# Minibinder design review: a PemK/MazF family toxin

The target was a type II toxin-antitoxin system PemK/MazF family toxin from Burkholderiales.

Target sequence: MRGDLVTIATQGDLGKPRPALVIQSDLFHEHPTLTVLPVTGTLVSAPLLRVTVHATPENGLQKTSQIMIDKAITVKQEKVGPAFGRLDANGLIEIERALAVFLGIAK

Starting minibinder: SEEALNIFMVALNVLASVLERLSKAGPKATEADKEEAKELIEKLRELAKKLGDKDAEGMVDAVGKALEKSTSEALKALKVMIKSVVKNN

Modelled complex:
């Protein structure tokens, strides 16, 4: 579901699941793949490419993390674990705005 | 390329979100959201060309034409395109 925080297995295959944000519209509910943005605990100063998210009980993050706007991947549903948290509505608005800027259609 | 496909999928998902907002708003739909939908359609057209996917180009054109009629028609055309993208992933 769009806004879910999930763990995914990536091609990097380091044995540890990676957190990601589901940005896939619910119109894809039958789709065998998900488009997601990776989540990192490594904080960098790149405000156009990284959106900082503080840990809350609702989002299930363990620490302040960043959503990687420029690193979207599309993964098979079988590589996606159950959701461990959810981004709130304001966070999703921020993500959508950042994606629009990244796509070159908003300022 | 894989990067172009991922960006196409991002743009498609943002367009779906924008069209759903337009549909929910009805007469309260903002001009900013209408313009964003048009810009996303143009971005998708450019990405479909970069991918060399003529079927995707045609479906993006169909979404654009449908949006000229109504948000409801655009959503119908978008659902068709979404189902087609399954076959390419």
């Amino acid at each position: 579901m769009r806004g879910d925080l999930v763990t995914i297995a990536t091609q990097g295959d380091l044995g540890k699941p990676r957190p990601a944000l589901v940005i896939q519209s619910d119109l894809f509910h039958e789709h065998p793949t998900l488009t997601v943005l990776p989540v990192t605990g490594t904080l960098v100063s790149a405000p156009l490419l990284r959106v900082t998210v503080h840990a809350t009980p609702e989002n299930g993050l363990q620490k302040t993390s960043q959503i990687m706007i420029d690193k979207a991947i599309t993964v098979k549903q079988e590589k996606v674990g159950p959701a461990f948290g959810r981004l709130d509505a304001n966070g999703l608005i921020e993500i959508e705005r950042a994606l629009a800027v990244f796509l070159g259609i908003a300022k | 390329s894989e990067e172009a496909l991922n960006i196409f999928m991002v743009a498609l998902n943002v367009l779906a979100s924008v069209l759903e907002r337009l549909s929910k708003a009805g007469p309260k739909a903002t001009e900013a959201d209408k313009e964003e939908a048009k810009e996303l359609i143009e971005k998708l057209r450019e990405l479909a060309k970069k991918l060399g996917d003529k079927d995707a180009e045609g479906m993006v054109d169909a979404v654009g034409k449908a949006l000229e009629k109504s948000t409801s028609e655009a959503l119908k055309a978008l659902k068709v395109m979404i189902k087609s993208v399954v076959k390419n992933n």

All structures and binding effects described here were computed, and none has been tested experimentally.

## Helix 1 and its flanking contacts

Design 1 combined p.Ala11Leu, p.Glu20Thr and p.Arg21Leu in helix 1, for a large predicted loss against the starting lead. Previously, Ala11 had rested against target Leu103, Glu20 had lain along target Leu27, and Arg21 had formed a salt bridge with target Glu96. The variant could not be placed reliably, leaving its new contacts unknown.

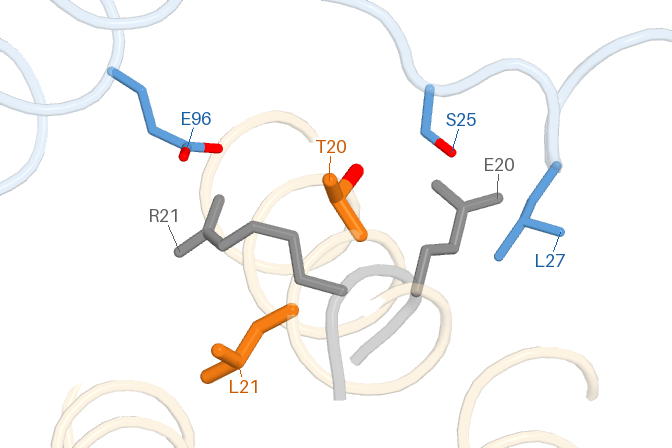
Mutations p.Glu20Thr and p.Arg21Leu overlaid on the earlier pose near target Ser25, Leu27 and Glu96, with old side chains gray, new ones orange and target residues blue. Each close-up shows one of several predicted models, with close polar atoms joined by dashes; the discussion ignores those that don't recur across predictions.

With p.Arg21His and p.Ile82Asn, design 2 left predicted stability about level. His21 gave up the salt bridge. In helix 4, Ile82 had covered target Leu27 and Phe28; Asn82 kept Phe28 and hydrogen-bonded to target His31. Either the salt bridge was dispensable or the new contacts compensated.

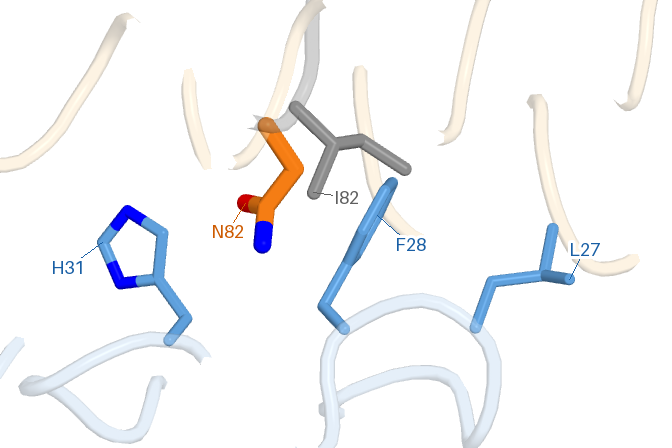
Mutation p.Ile82Asn beside target Leu27, Phe28 and His31.

Design 3 carried p.Met9Arg, p.Glu39Phe and p.Ile82Met, and the modelled interface neither improved nor deteriorated appreciably. Position 9 in helix 1 traded target Phe28 for a hydrogen bond to target Thr74, while Met82 reached target Phe28 and His31. In helix 2, Phe39 met target Ile105 as the glutamate had.

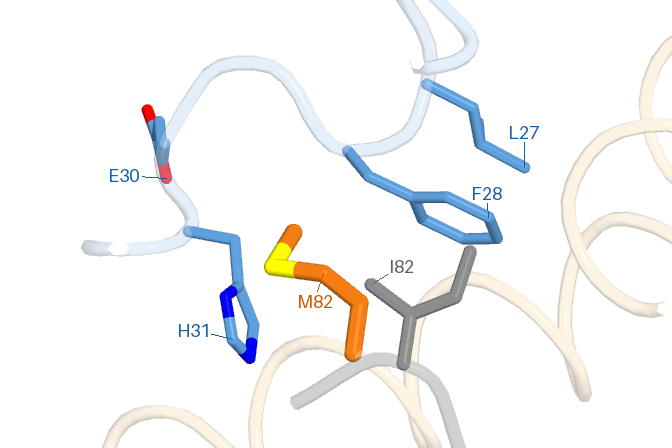
Mutation p.Ile82Met with target Leu27, Phe28, Glu30 and His31.

Design 4 introduced p.Ser17Gln, p.Leu40Pro and p.Asn89Asp with no clear predicted change. Position 17 in helix 1 exchanged a hydrogen bond to target Glu96 for contact with target Arg2. Pro40 still touched target Ile105, although proline usually strains a helix, and the terminal Asp89 reached target Thr33.

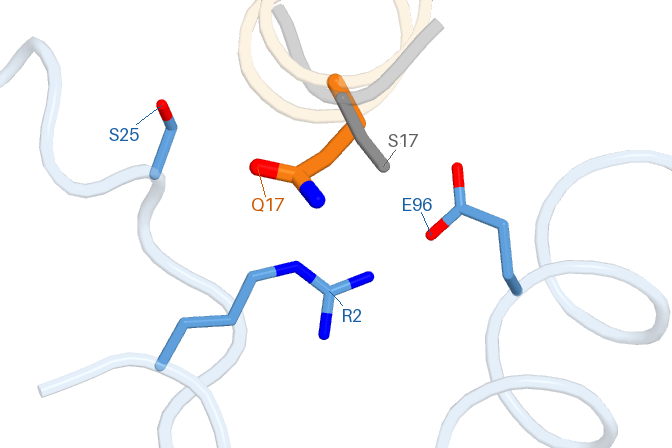
Mutation p.Ser17Gln among target Arg2, Ser25 and Glu96.

In design 5, p.Asn13Glu, p.Glu39Asn and p.Leu40Ile were predicted to destabilize the complex severely. Like Asn13, Glu13 in helix 1 touched target Gln24 and Phe28 and bonded to the target Ser25 backbone, and it added a salt bridge with target Arg2. Both helix 2 positions retained target Ile105. The contacts did not explain the loss, though partly burying a charge may have been costly.

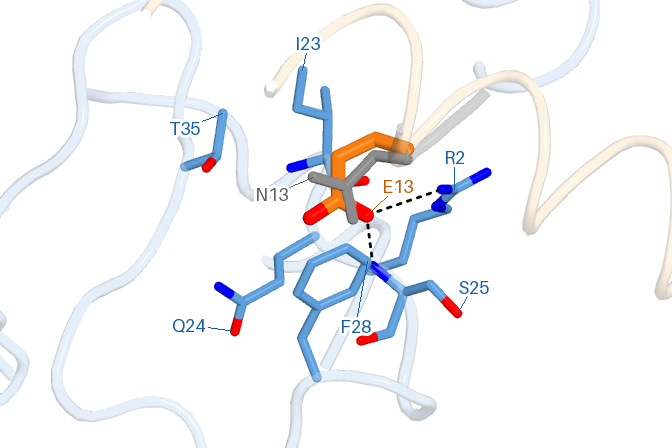
Mutation p.Asn13Glu surrounded by target Arg2, Ile23, Gln24, Ser25, Phe28 and Thr35.

## Target Ala72 to Thr74 and the Leu103 patch

Design 6, with p.Asn6Met, p.Ala16Val and p.Glu39Gln, gave a predicted loss. Asn6, early in helix 1, had hydrogen-bonded to target Thr74 and the backbone of target Ala72 and Thr74. Methionine occupied the site without those bonds, a plausible cause. Val16 made fuller contact with target Ser25 and Leu27, and Gln39 stayed against target Ile105.

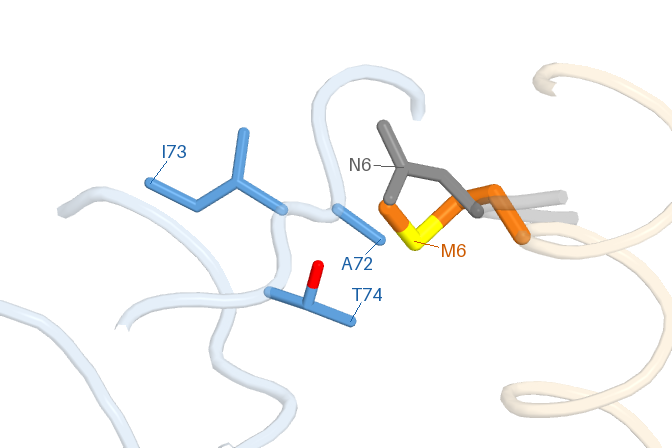
Mutation p.Asn6Met against target Ala72, Ile73 and Thr74.

Design 7 paired p.Asn6Phe with p.Val10Tyr, and the modelled interface deteriorated sharply. Phe6 abandoned the hydrogen bonds for target Leu103. One turn along, Tyr10 extended beyond valine's partners, target Leu99 and Leu103, to Ile23 and Ile105. The binder shifted, suggesting that the rings did not fit the original arrangement.

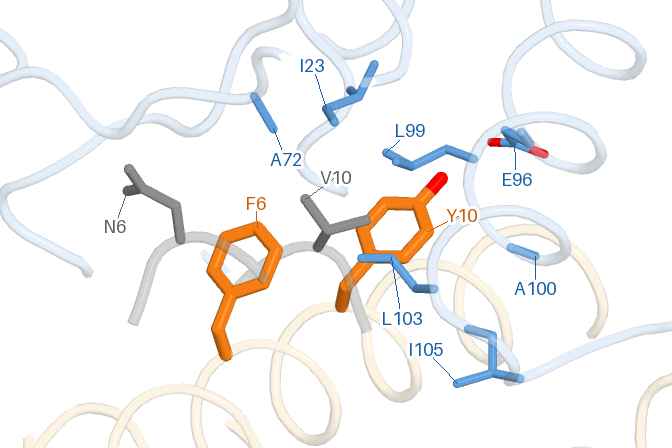
Mutations p.Val10Tyr and p.Asn6Phe with target Ile23, Ala72, Glu96, Leu99, Ala100, Leu103 and Ile105.

## The target His31 loop and Glu96

Design 8 made p.Glu36Leu and p.Val86Ala, which were predicted to stabilize the complex and became part of the current lead. Val86 in helix 4 had leaned on target His31 and Pro32; the smaller alanine kept His31 and gained a backbone hydrogen bond to it, perhaps by allowing a closer approach. In helix 2, Leu36 only grazed target Ala100 and Ile105, like its predecessor, but removed a charge beside these nonpolar residues. Either mutation could have helped.

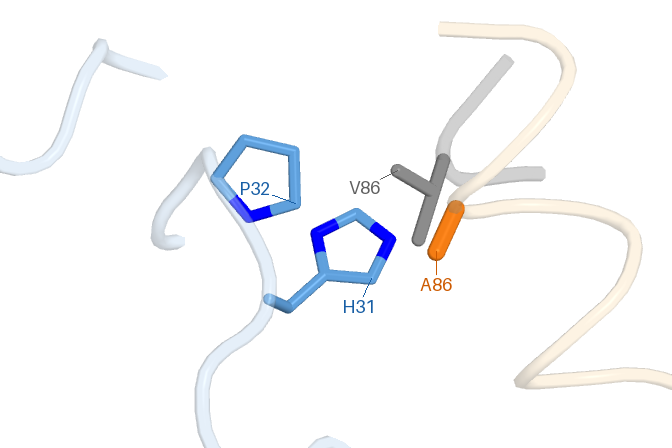
Mutation p.Val86Ala next to target His31 and Pro32.

For design 9, p.Ile82Thr and p.Ala86Leu left the prediction essentially unchanged from the current lead. Thr82 kept target Phe28 but lost Leu27, and Leu86 touched target His31 without the backbone bond. New contacts from binder Leu78 to target Leu27 and Phe28 may have compensated.

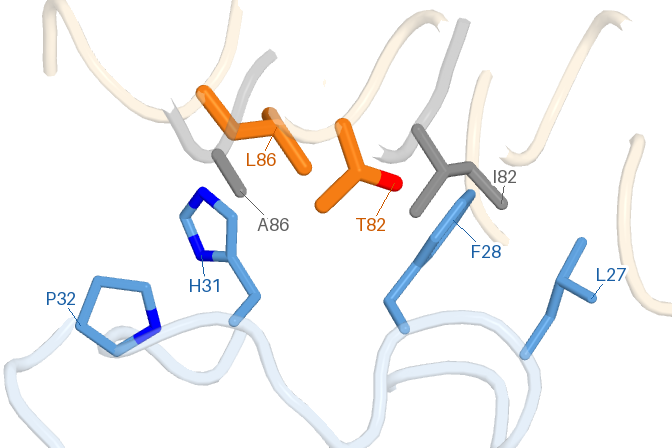
Mutations p.Ala86Leu and p.Ile82Thr facing target Leu27, Phe28, His31 and Pro32.

Design 10 brought p.Ser17Val and p.Val85Thr, a predicted gain that made it the current lead. Val17 gave up serine's bond to target Glu96 and settled against target Arg2. In helix 4, Val85 had scarcely reached target His31, whereas the similarly shaped threonine supplied a hydroxyl and hydrogen-bonded to it.

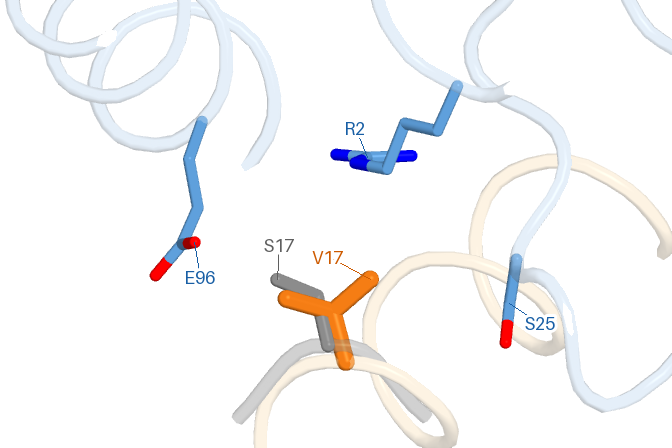
Mutation p.Ser17Val near target Arg2, Ser25 and Glu96.

Design 11 combined the reversion p.Val17Ser with p.Glu39Lys, and modelled stability held steady. Ser17 regained target Glu96, and Lys39 remained against target Ile105 despite the charge reversal. This pointed to Thr85 as the likelier source of the preceding gain, although the accompanying mutation prevented a clean test. The current lead kept Val17.

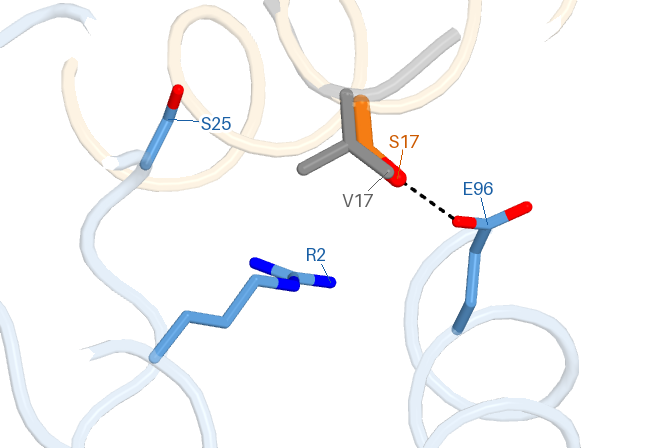
Mutation p.Val17Ser near target Arg2, Ser25 and Glu96.

## The interface rim and target Phe28

With p.Leu5Phe, p.Glu39Gly and p.Asn89Gln in design 12, the modelled interface improved, and all three entered the current lead. Phe5 in helix 1 reached target Thr74 and the terminal Gln89 reached target Thr33, where neither predecessor had held a contact. Gly39 nearly withdrew from target Ile105, while binder Ile7 picked up target Phe102. Longer reach at the edges may have helped, but no mutation was isolated.

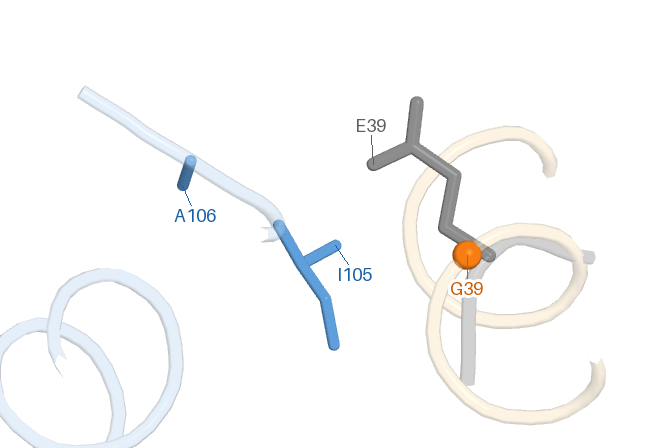
Mutation p.Glu39Gly beside target Ile105 and Ala106.

Design 13 tested p.Leu12Met and p.Met81Leu, with a neutral predicted result. Methionine preserved leucine's hydrophobic contact from helix 1 to target Phe28. Position 81 in helix 4 had no consistent partner with either side chain.

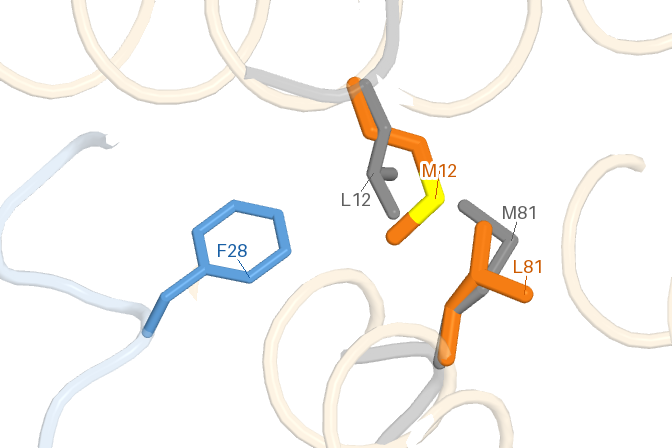
Mutations p.Leu12Met and p.Met81Leu, shown with target Phe28.

Design 14 carried p.Leu40Gln and p.Gln89His, which were predicted to destabilize the complex. The polar Gln40 lost leucine's contact with target Ile105 and only brushed target Leu103, while binder Leu36 also lost Ile105. His89 largely released target Thr33. Thinner coverage at either edge could have been responsible.

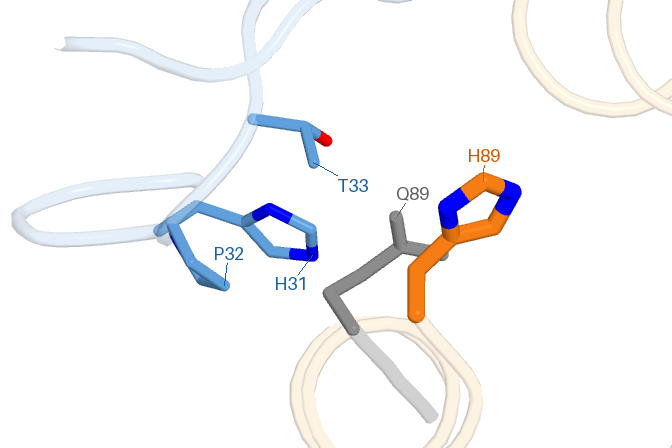
Mutation p.Gln89His near target His31, Pro32 and Thr33.

Design 15 joined p.Leu12Met with p.Lys28Asn and was predicted to match the current lead. Met12 again lay against target Phe28, supporting its interchangeability with leucine. Binder position 28, in a loop, stayed out of the interface before and after.

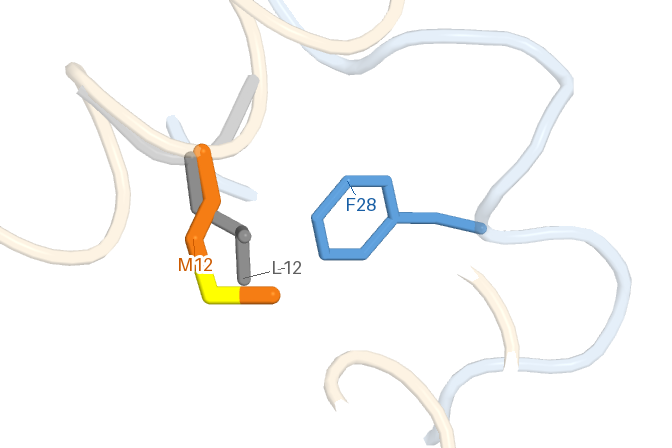
Mutation p.Leu12Met against target Phe28.

## Target Phe102 to Ile105

In design 16, p.Ala11Val and p.Gly39Val produced a predicted loss. Val11 still met target Leu103, and Val39 restored contact with target Ile105. However, binder Ile7, Val14 and Lys43 lost target Phe102, Leu99 and Leu103, respectively. Added bulk at position 11 may have held the neighboring residues away.

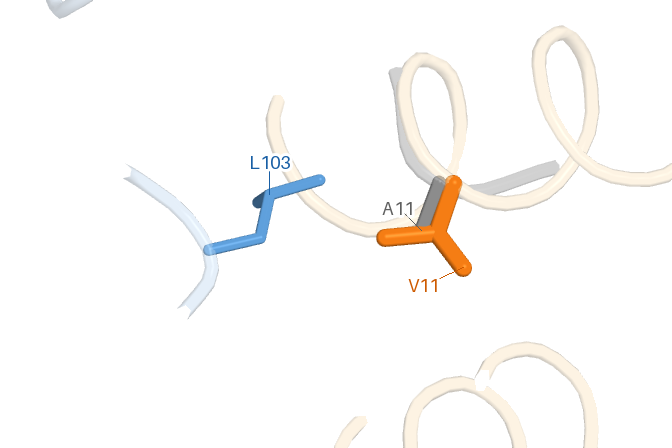
Mutation p.Ala11Val against target Leu103.

Design 17 contained p.Leu12Lys and p.Leu36Ile, and the modelled interface deteriorated. Lys12 retained target Phe28 but brought a charge near the ring. Leu36 had by then settled against target Ile105, which the differently branched isoleucine hardly reached. Either change could have weakened the hydrophobic fit.

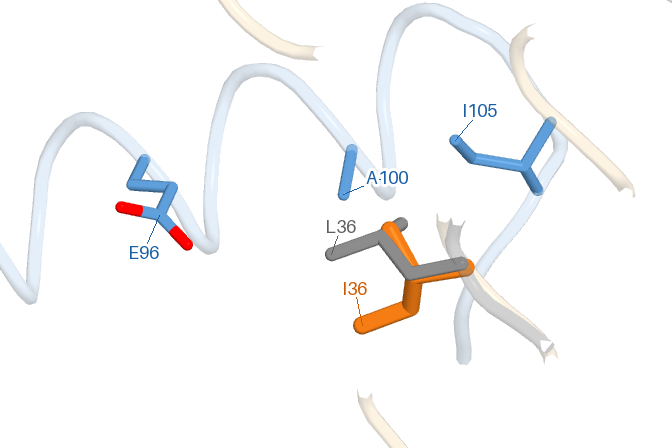
Mutation p.Leu36Ile with target Glu96, Ala100 and Ile105.

Design 18 paired p.Phe5Leu with p.Ala11Lys, for a large predicted loss. Leu5 relinquished target Thr74, and Lys11 put a long, charged side chain against target Leu103. The contacts of binder Ile7 and Val14 with target Phe102 and Leu99 disappeared again. Earlier leads had accommodated Leu5, making Lys11 the stronger suspect.

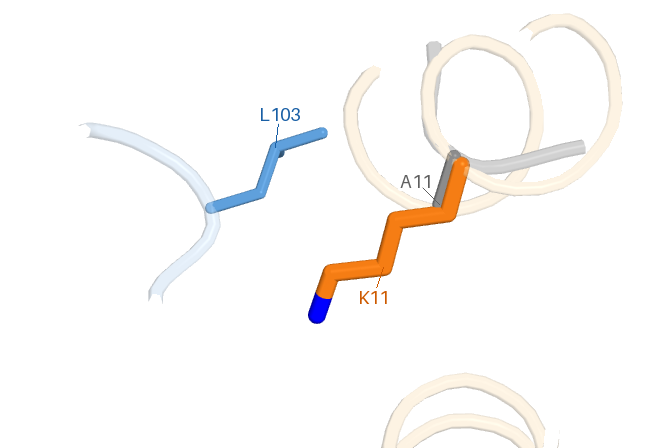
Mutation p.Ala11Lys against target Leu103.

In design 19, p.Met9Ser and p.Ala11Phe were predicted to destabilize the complex greatly. Ser9 lost methionine's hold on target Phe28 and Thr35. Phe11 spread from target Leu103 to Ile105, yet binder Ile7, Val14 and Lys43 lost the same partners as in design 16, again consistent with crowding.

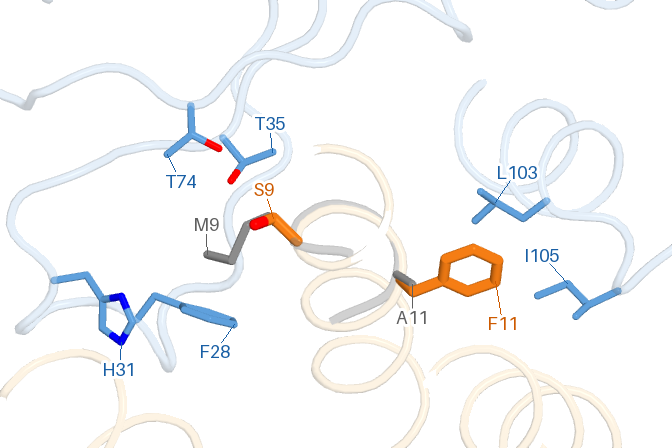
Mutations p.Met9Ser and p.Ala11Phe with target Phe28, His31, Thr35, Thr74, Leu103 and Ile105.

## What the predictions favor

Design 12 was the best overall, with a confidently modelled interface and a large predicted gain over the start. It carried p.Leu5Phe, p.Ser17Val, p.Glu36Leu, p.Glu39Gly, p.Val85Thr, p.Val86Ala and p.Asn89Gln.

Final minibinder: SEEAFNIFMVALNVLAVVLERLSKAGPKATEADKELAKGLIEKLRELAKKLGDKDAEGMVDAVGKALEKSTSEALKALKVMIKSTAKNQ

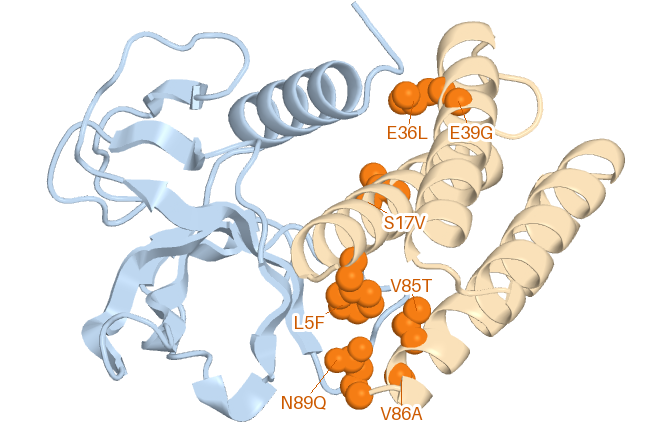
The final complex, with the target pale blue, the binder pale orange and side chains that differ from the start as orange spheres.

The predictions favored a closely fitted helix 1. Its Asn6 and Asn13 offered neutral amides to the target backbone at Ala72, Thr74 and Ser25, while compact Val10, Ala11 and Val14 met the hydrophobic patch around target Leu99 and Leu103. Leucine or methionine at position 12 suited target Phe28, and Phe5 extended the contact at target Thr74.

On the flanks, the models favored Leu36 and Leu40 against target Ile105, Thr85 and Ala86 hydrogen-bonding to target His31, and Gln89 reaching target Thr33. Binder positions 17, 39 and 82 accepted varied side chains.

Every mutation was tested in combination, so individual preferences remained inferences. The most consistent warning was against enlarging binder Ala11, since leucine, valine, lysine and phenylalanine all accompanied predicted losses. The predictions also argued against hydrophobic replacements for Asn6, an aromatic ring at position 10, and charges at positions 12 and 13.